Client: The target is UPF0342 protein lwe2240 from Listeria welshimeri serovar 6b.

Target sequence: MAVNIYDLAHDLDKGIRETPEFLSLQDAYREVNENADAKAKFERFRDVQVTIQEKQMTGQEIDDETVNVAQEVAQEVQENELIVKLMEKEQAMSTIINDLNRIIMTPLQDLYNVSND

Starting minibinder: SPPPTKASLRRLLREVREAAKEVGLEEENKGIIEGYEKAIEEVDEDDSEEIGKINVLLKVKLLYFRLQATQ

In silico complex, binder last:
């Protein structure tokens, strides 16, 4: 008799979507996208981060102008209360996902006698 | 706020590494993280301009992992 673990996984998906943490994350994400100022800062940060990552992956030098823009954009993101709220809700959701992953890993950890965190 | 030092860069890199681990992106970013580690160890403590640049880049990377909606 075999258990269908993918039915259980779909139940978990549904349960996650119903958590207050997920609903709060949805609301925070929508608030950023509906506020023109917050959305612009969010997108500018994303664009700067992509540029930096591409230069690092291709061995290109990151010039002083790019560093100065990055500092400005990082500060704008950290000062925007809607974006800060979004980060807090994402962090709360990450904690839940990490807890769930830890539980899922226990059969292998138990089999191999590996410590849980 | 106080100017960054090599010691503060190491602490910030630790935060970056933990943030990457928390969101499951540590292995995918291993090369970039190792590159920052090398840059921190090679920079002279007196090179405040280069230390400042590394500090900004690490802060951007930390925010990248903490703001997953940009991914």
């Amino acid at each position: 008799m075999a258990v269908n673990i993918y039915d259980l996984a779909h139940d978990l998906d549904k349960g996650i979507r119903e958590t207050p943490e997920f609903l709060s994350l949805q609301d925070a994400y929508r608030e950023v996208n509906e506020n023109a100022d917050a959305k612009a800062k969010f997108e500018r940060f994303r664009d700067v981060q992509v540029t930096i990552q591409e230069k690092q992956m291709t061995g290109q030098e990151i010039d002083d102008e790019t560093v100065n823009v990055a500092q400005e954009v990082a500060q704008e993101v950290q000062e925007n209360e809607l974006i800060v709220k979004l980060m807090e809700k994402e962090q709360a959701m990450s904690t839940i996902i990490n807890d769930l992953n830890r539980i899922i890993m226990t059969p292998l950890q138990d089999l191999y006698n590996v410590s849980n965190d | 706020s106080p100017p960054p030092t090599k010691a503060s860069l190491r602490r910030l890199l630790r935060e970056v590494r933990e943030a990457a681990k928390e969101v499951g992106l540590e292995e995918e970013n291993k090369g970039i993280i190792e590159g920052y580690e090398k840059a921190i160890e090679e920079v002279d403590e007196d090179d405040s301009e280069e230390i400042g640049k590394i500090n900004v880049l690490l802060k951007v990377k930390l925010l990248y992992f903490r703001l997953q909606a940009t991914q």

Consultant: Every structure and binding outcome here is a computed prediction, with nothing measured experimentally.

Client: Binder Y36 hydrogen-bonds to target Q56, and binder Y64 rests against target Q49. Does Y36D/Y64W strengthen or weaken the complex?

Consultant: It weakens the predicted complex, so the starting design remains the parent, our best so far. Binder D36 keeps the hydrogen bond, and W64 spreads over target F45, R46 and Q49. These contacts don't explain the decline.

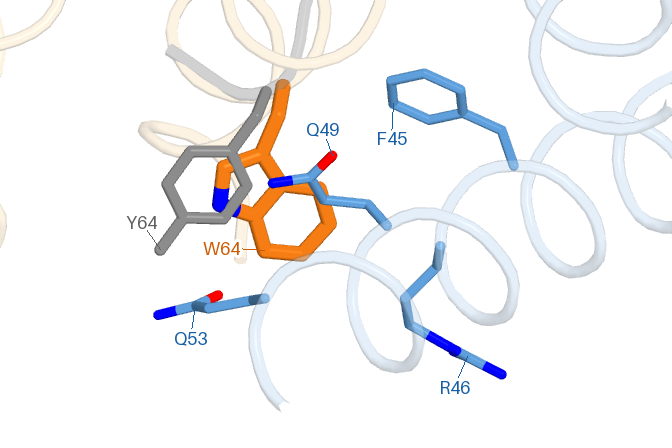
Y64W beside target F45, R46 and Q49, with the old side chain gray, the new one orange and target residues blue. Throughout, dashed lines are the polar contacts of just the one model drawn; the description keeps to bonds found in a majority of the models.

Client: Binder N29 and G31 have no steady partners, while V56 touches target V67, A70 and Q71. Would you expect N29Y/G31K/V56T to help engagement?

Consultant: No, predicted engagement seems unaffected, and the parent stays. Binder Y29 leans on and hydrogen-bonds to target Q53, while binder K31 finds no partner. T56 keeps valine's contacts, probably because threonine has a similar branched shape.

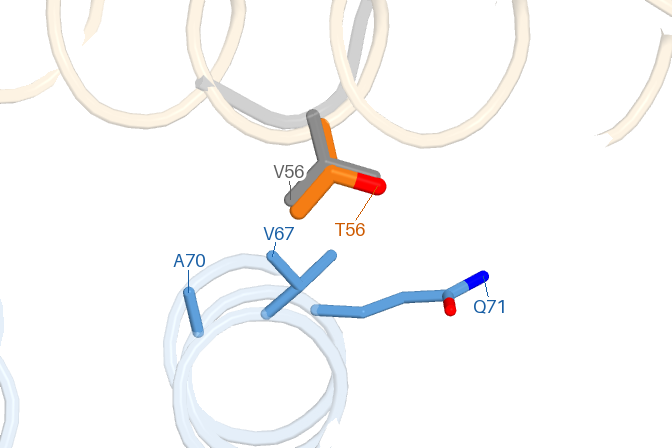
V56T beside target V67, A70 and Q71.

Client: Binder Y64 touches target Q49, R66 grazes target M87 and E90, and T70 meets target F42 and R46. Any binding penalty from Y64N/R66S/T70I?

Consultant: Yes, a predicted penalty, so we keep the parent. Binder N64 still touches target Q49, S66 meets target M87, and I70 adds target F45. Losing the aromatic ring may outweigh those gains, but no mutation is isolated.

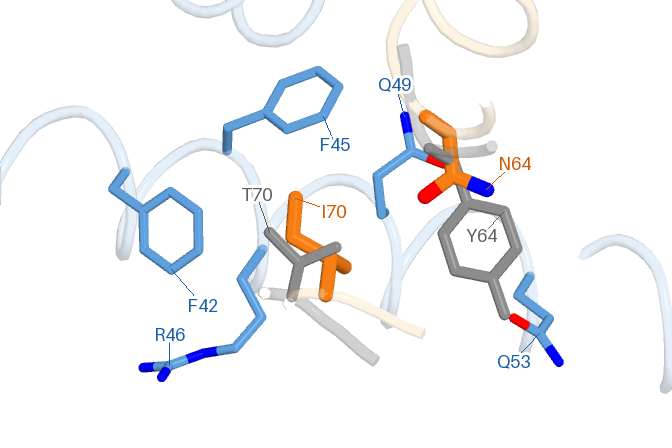
T70I and Y64N near target F42, F45, R46 and Q49.

Client: Binder E22 has a backbone hydrogen bond to target N98, and L57 sits against target I52 and I62. How does E22I/L57I compare with the parent in affinity?

Consultant: It falls short in predicted affinity and is dropped. Binder I22 touches target S94 without the old bond, and I57 retains only target I62. Isoleucine branches nearer the backbone, which may cost it leucine's reach.

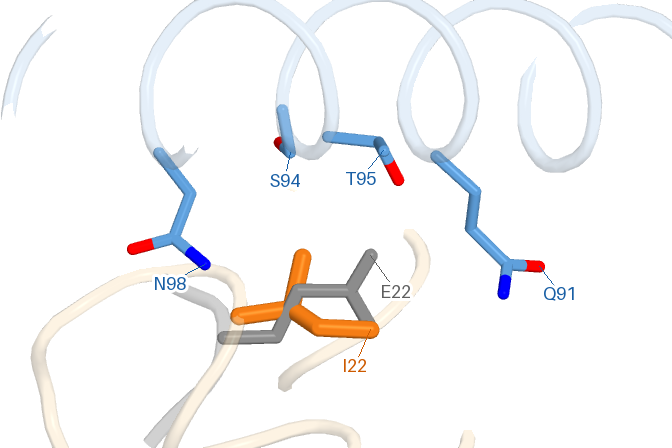
E22I near target Q91, S94, T95 and N98.

Client: Binder Y36 bonds to target Q56, and Q68 bonds through its backbone to target E90. Does Y36S/Q68K strengthen or weaken the complex?

Consultant: Neither, by prediction, so the parent stands. Binder S36 loses its contact, while K68 keeps the backbone bond and adds a hydrogen bond to target S94. Loss and gain may cancel.

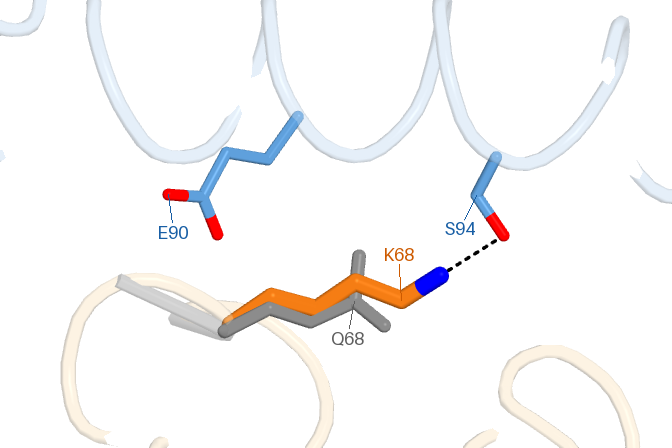
Q68K beside target E90 and S94.

Client: Binder L63 nestles among target F45, A74, Q78 and M87, and L67 among target F42, I83, L86 and M87. Would you expect L63T/L67F to help engagement?

Consultant: No, it is predicted to hinder engagement severely and is discarded. The mutant cannot be placed reliably, so its contacts are unknown. Threonine may underfill this largely hydrophobic patch, or phenylalanine may crowd it.

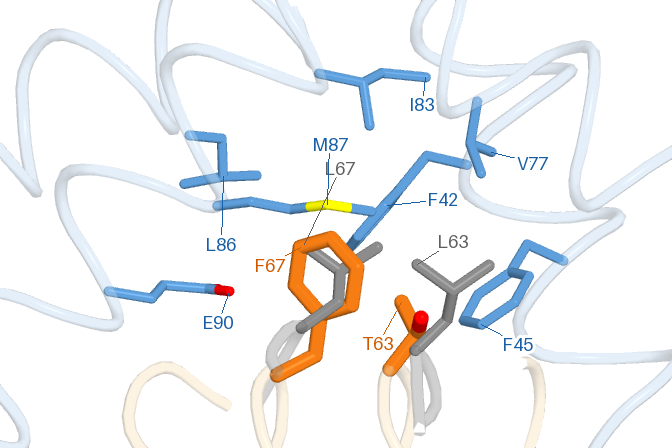
L67F and L63T with target F42, F45, I83, L86 and M87.

Client: Binder V60 touches target F45, Q49 and A70, and L67 occupies that same hydrophobic patch. Any binding penalty from V60F/L67M?

Consultant: None predicted, and no bonus either, so the parent stays. Binder F60 adds target V48 and I52, while M67 touches target F42, F45 and M87. Flexible, nonpolar methionine seems a workable substitute for leucine.

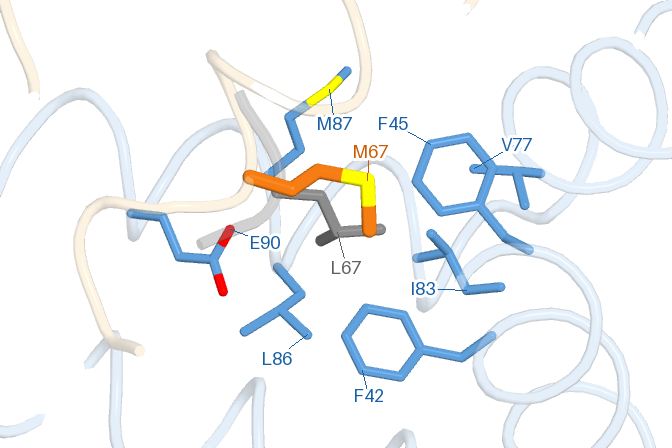
L67M near target F42, F45 and M87.

Client: Binder I32 lies against target Q53 and M57, and L67 against target F42, I83, L86 and M87. How does I32V/L67K compare with the parent?

Consultant: It falls far short in predicted affinity and is dropped. No dependable arrangement of the complex emerges. Burying lysine's charge among nonpolar side chains is the likely problem, though I32V could contribute.

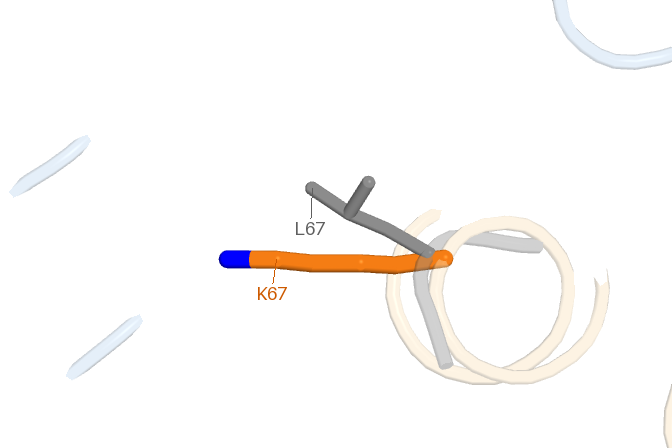
L67K, with the parent binder laid onto the new pose.

Client: Binder I32 touches target Q53 and M57, Y36 bonds to target Q56, and V56 meets target V67, A70 and Q71. Does I32Y/Y36N/V56L strengthen or weaken the complex?

Consultant: It greatly weakens the predicted complex, so the parent remains. The binder's placement is too uncertain to read contacts. Bulkier residues at binder positions 32 and 56 might crowd the interface.

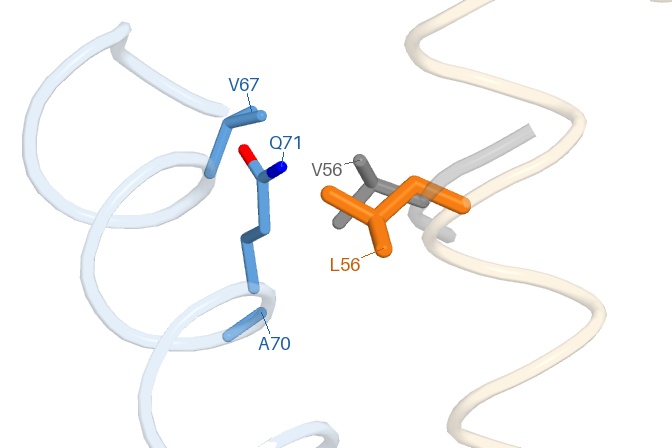
V56L with target V67, A70 and Q71.

Client: Binder E22 and Q68 make backbone hydrogen bonds to target N98 and E90, respectively. Would you expect E22Q/Q68S to help engagement?

Consultant: No, modelled engagement is about the same, and we keep the parent. Binder Q22 adds hydrogen bonds to target T95 and N98, but S68 only brushes target E90, perhaps an even trade.

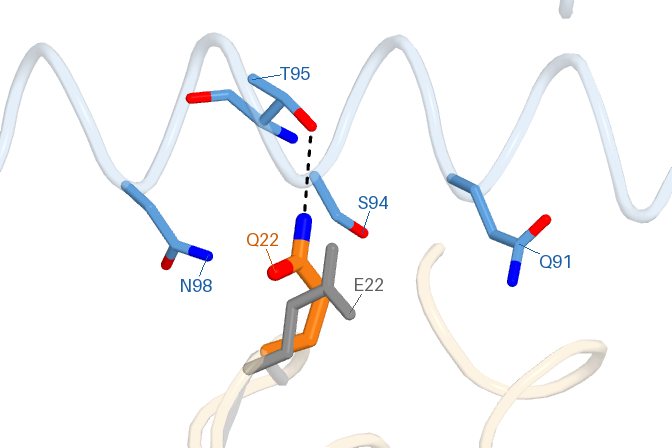
E22Q near target S94, T95 and N98.

Client: Binder K59 has no steady partner, Y64 touches target Q49, and T70 meets target F42 and R46. Any binding penalty from K59L/Y64W/T70V?

Consultant: None; it's a slight predicted bonus, and this mutant becomes the parent. Binder L59 reaches target A74 and Q78, while W64 and V70 both add target F45. Broader nonpolar coverage probably helps, though no single mutation can take the credit.

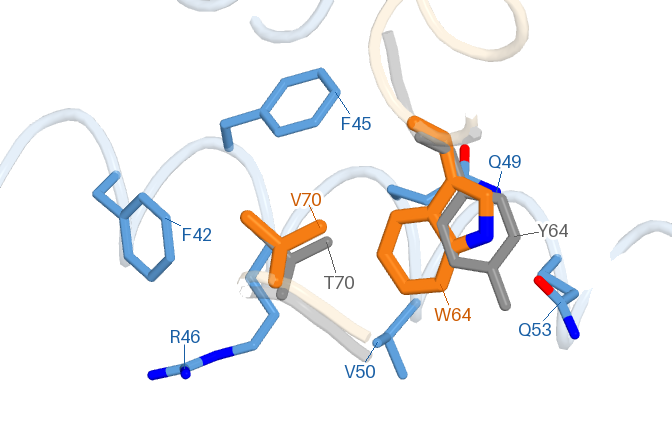
T70V and Y64W near target F42, F45, R46 and Q49.

Client: Binder V23 grazes target S94, and W64 covers target F45 and Q49. Binder A69 touches target Y29 and F42, with a backbone bond to target E90. How does V23T/W64L/A69W compare with the parent?

Consultant: It falls far short in predicted affinity and is discarded. Binder T23 remains peripheral, L64 keeps both partners, and W69 adds target L86, bonding to target E90 through its side chain instead. Tryptophan may be too bulky in this loop, but the contacts don't clearly explain so large a drop.

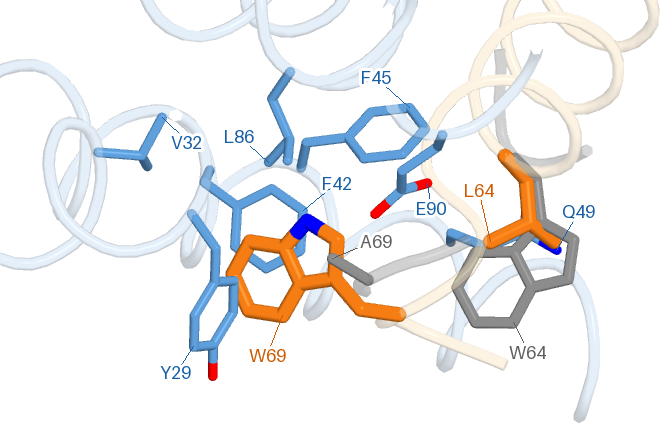
A69W and W64L near target Y29, F42, F45, Q49, L86 and E90.

Client: Binder E49 and L62, both in the third helix, lack steady target contacts in this parent. Does E49K/L62Y strengthen or weaken the complex?

Consultant: It strengthens the predicted complex, and both mutations carry forward. Binder K49 forms a salt bridge with target D64, and binder K53 gains one with target E61. Y62 finds no partner, so the charge reversal beside this acidic stretch is the likelier cause, though it isn't isolated.

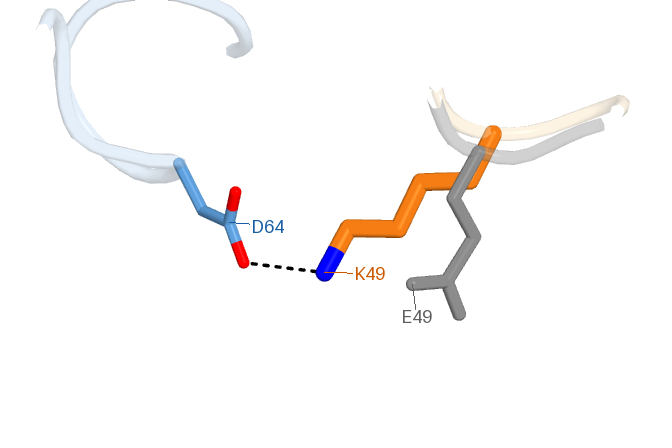
E49K beside target D64.

Client: Binder D46 sits in a loop without a steady partner, and V56 touches target V67, A70 and Q71. Would you expect D46G/V56T to help engagement?

Consultant: No, computed engagement seems unaffected, so the parent stays. Binder G46 makes no steady contact, and T56 retains the same partners, again suggesting that threonine fits valine's space.

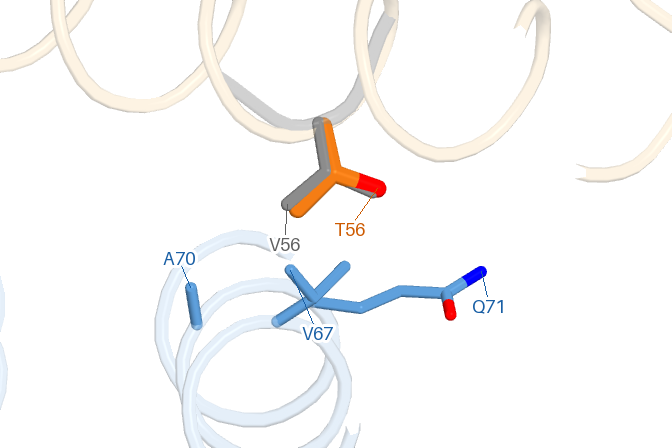
V56T against target V67, A70 and Q71.

Client: Binder N29 lacks a steady partner, Y36 bonds to target Q56, and V56 meets target V67, A70 and Q71. Any binding penalty from N29Y/Y36D/V56T?

Consultant: None; a slight bonus is predicted, making this the parent. Binder Y29 rests on and hydrogen-bonds to target Q53, while binder D36 and T56 preserve the old contacts. Binder I32 also settles against target Q53, Q56 and M57. The second helix may sit better, but each mutation appeared earlier in a mutant that brought no gain, so context seems to matter.

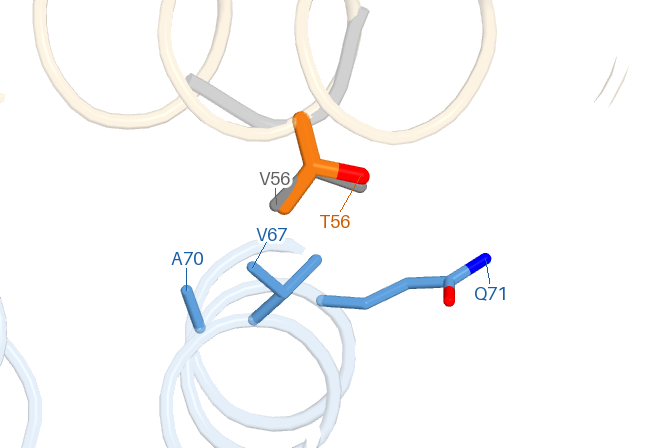
V56T near target V67, A70 and Q71.

Client: Binder R11 and G31 have no steady partners, and Q68 has its backbone bond to target E90. How does R11E/G31E/Q68N compare with the parent?

Consultant: It falls short in predicted affinity and is dropped. Neither glutamate finds a partner, and binder N68 only skims target E90. Q68S lost that bond without an overall cost, so the added negative charge may matter against this acidic target.

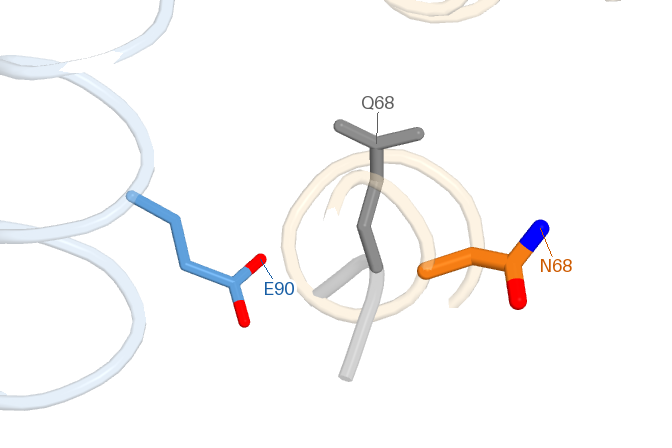
Q68N beside target E90.

Client: Binder E22 bonds to target Q91, S94 and N98, R66 touches target M87, and L67 fills its hydrophobic patch. Does E22N/R66L/L67R strengthen or weaken the complex?

Consultant: It sharply weakens the predicted complex, and the parent stays. The binder shifts, with N22 keeping only the backbone bond to target N98 and L66 meeting target Q91. Binder R67 leaves target I83, L86 and M87, forming a salt bridge with target E90 but approaching positively charged target R46. As with lysine, charge seems a poor replacement for leucine's packing.

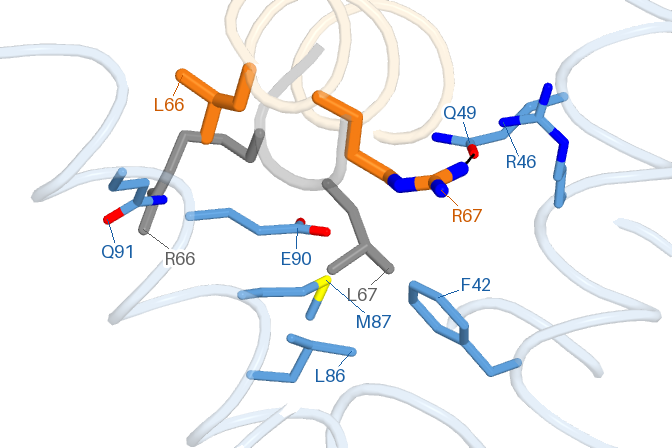
L67R and R66L near target F42, R46, M87, E90 and Q91.

Client: Binder Y29 engages target Q53, D44 has no steady partner, and K49 pairs with target D64. Would you expect Y29N/D44S/K49E to help engagement?

Consultant: No, it is expected to hinder engagement, so we keep the parent. Binder N29 hardly reaches target Q53, S44 has no partner, and E49 puts negative charge beside target D64. Binder I32 also loses its packing. Repulsion and a looser second helix probably both contribute.

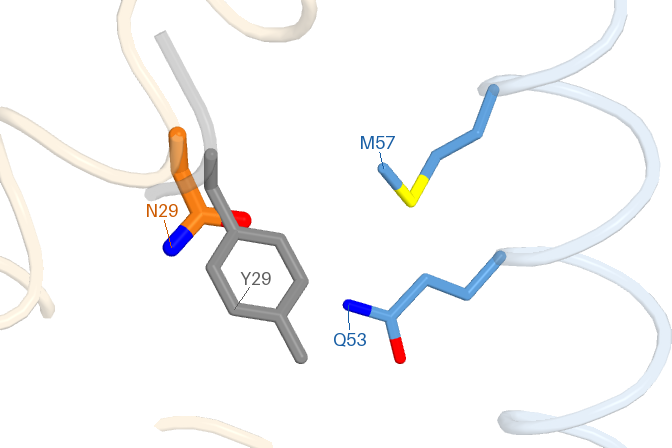
Y29N near target Q53 and M57.

Client: Which design is best overall?

Consultant: The one combining K59L/Y64W/T70V, E49K/L62Y and N29Y/Y36D/V56T. Its predicted binding is far better than the starting design's, and its interface is modelled with confidence.

Final sequence: SPPPTKASLRRLLREVREAAKEVGLEEEYKGIIEGDEKAIEEVDEDDSKEIGKINTLLLVKYLWFRLQAVQ

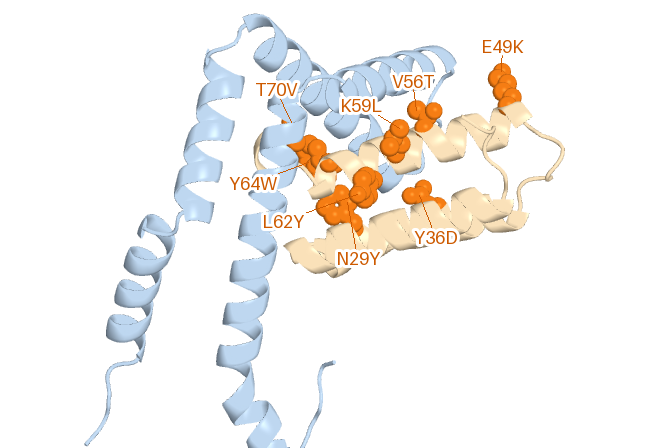
The final complex, with the target pale blue, the binder pale orange and side chains that differ from the start as orange spheres.

Client: What does this target want from a binder?

Consultant: The predictions favor a hydrophobic face along the binder's third helix and the following loop. Binder V60, L63 and L67 cover the patch around target F42, F45, L86 and M87, flanked by binder L57, L59, W64 and V70. Binder position 56 accepts compact valine or threonine, and phenylalanine at 60 is tolerated together with methionine at 67.

Around that core, they favor positive charge at binder position 49, facing target D64, and binder Y29 and I32 against the surface around target Q53. Binder E22 bonds to target Q91, S94 and N98, while the backbone of binder Q68 and A69 holds target E90.

They argue against a charged residue at binder position 67 and an acidic one at 49. L63T/L67F and extra bulk at binder positions 32, 56 or 69 also accompany large predicted losses. Because mutations come in groups, these individual preferences remain inferences.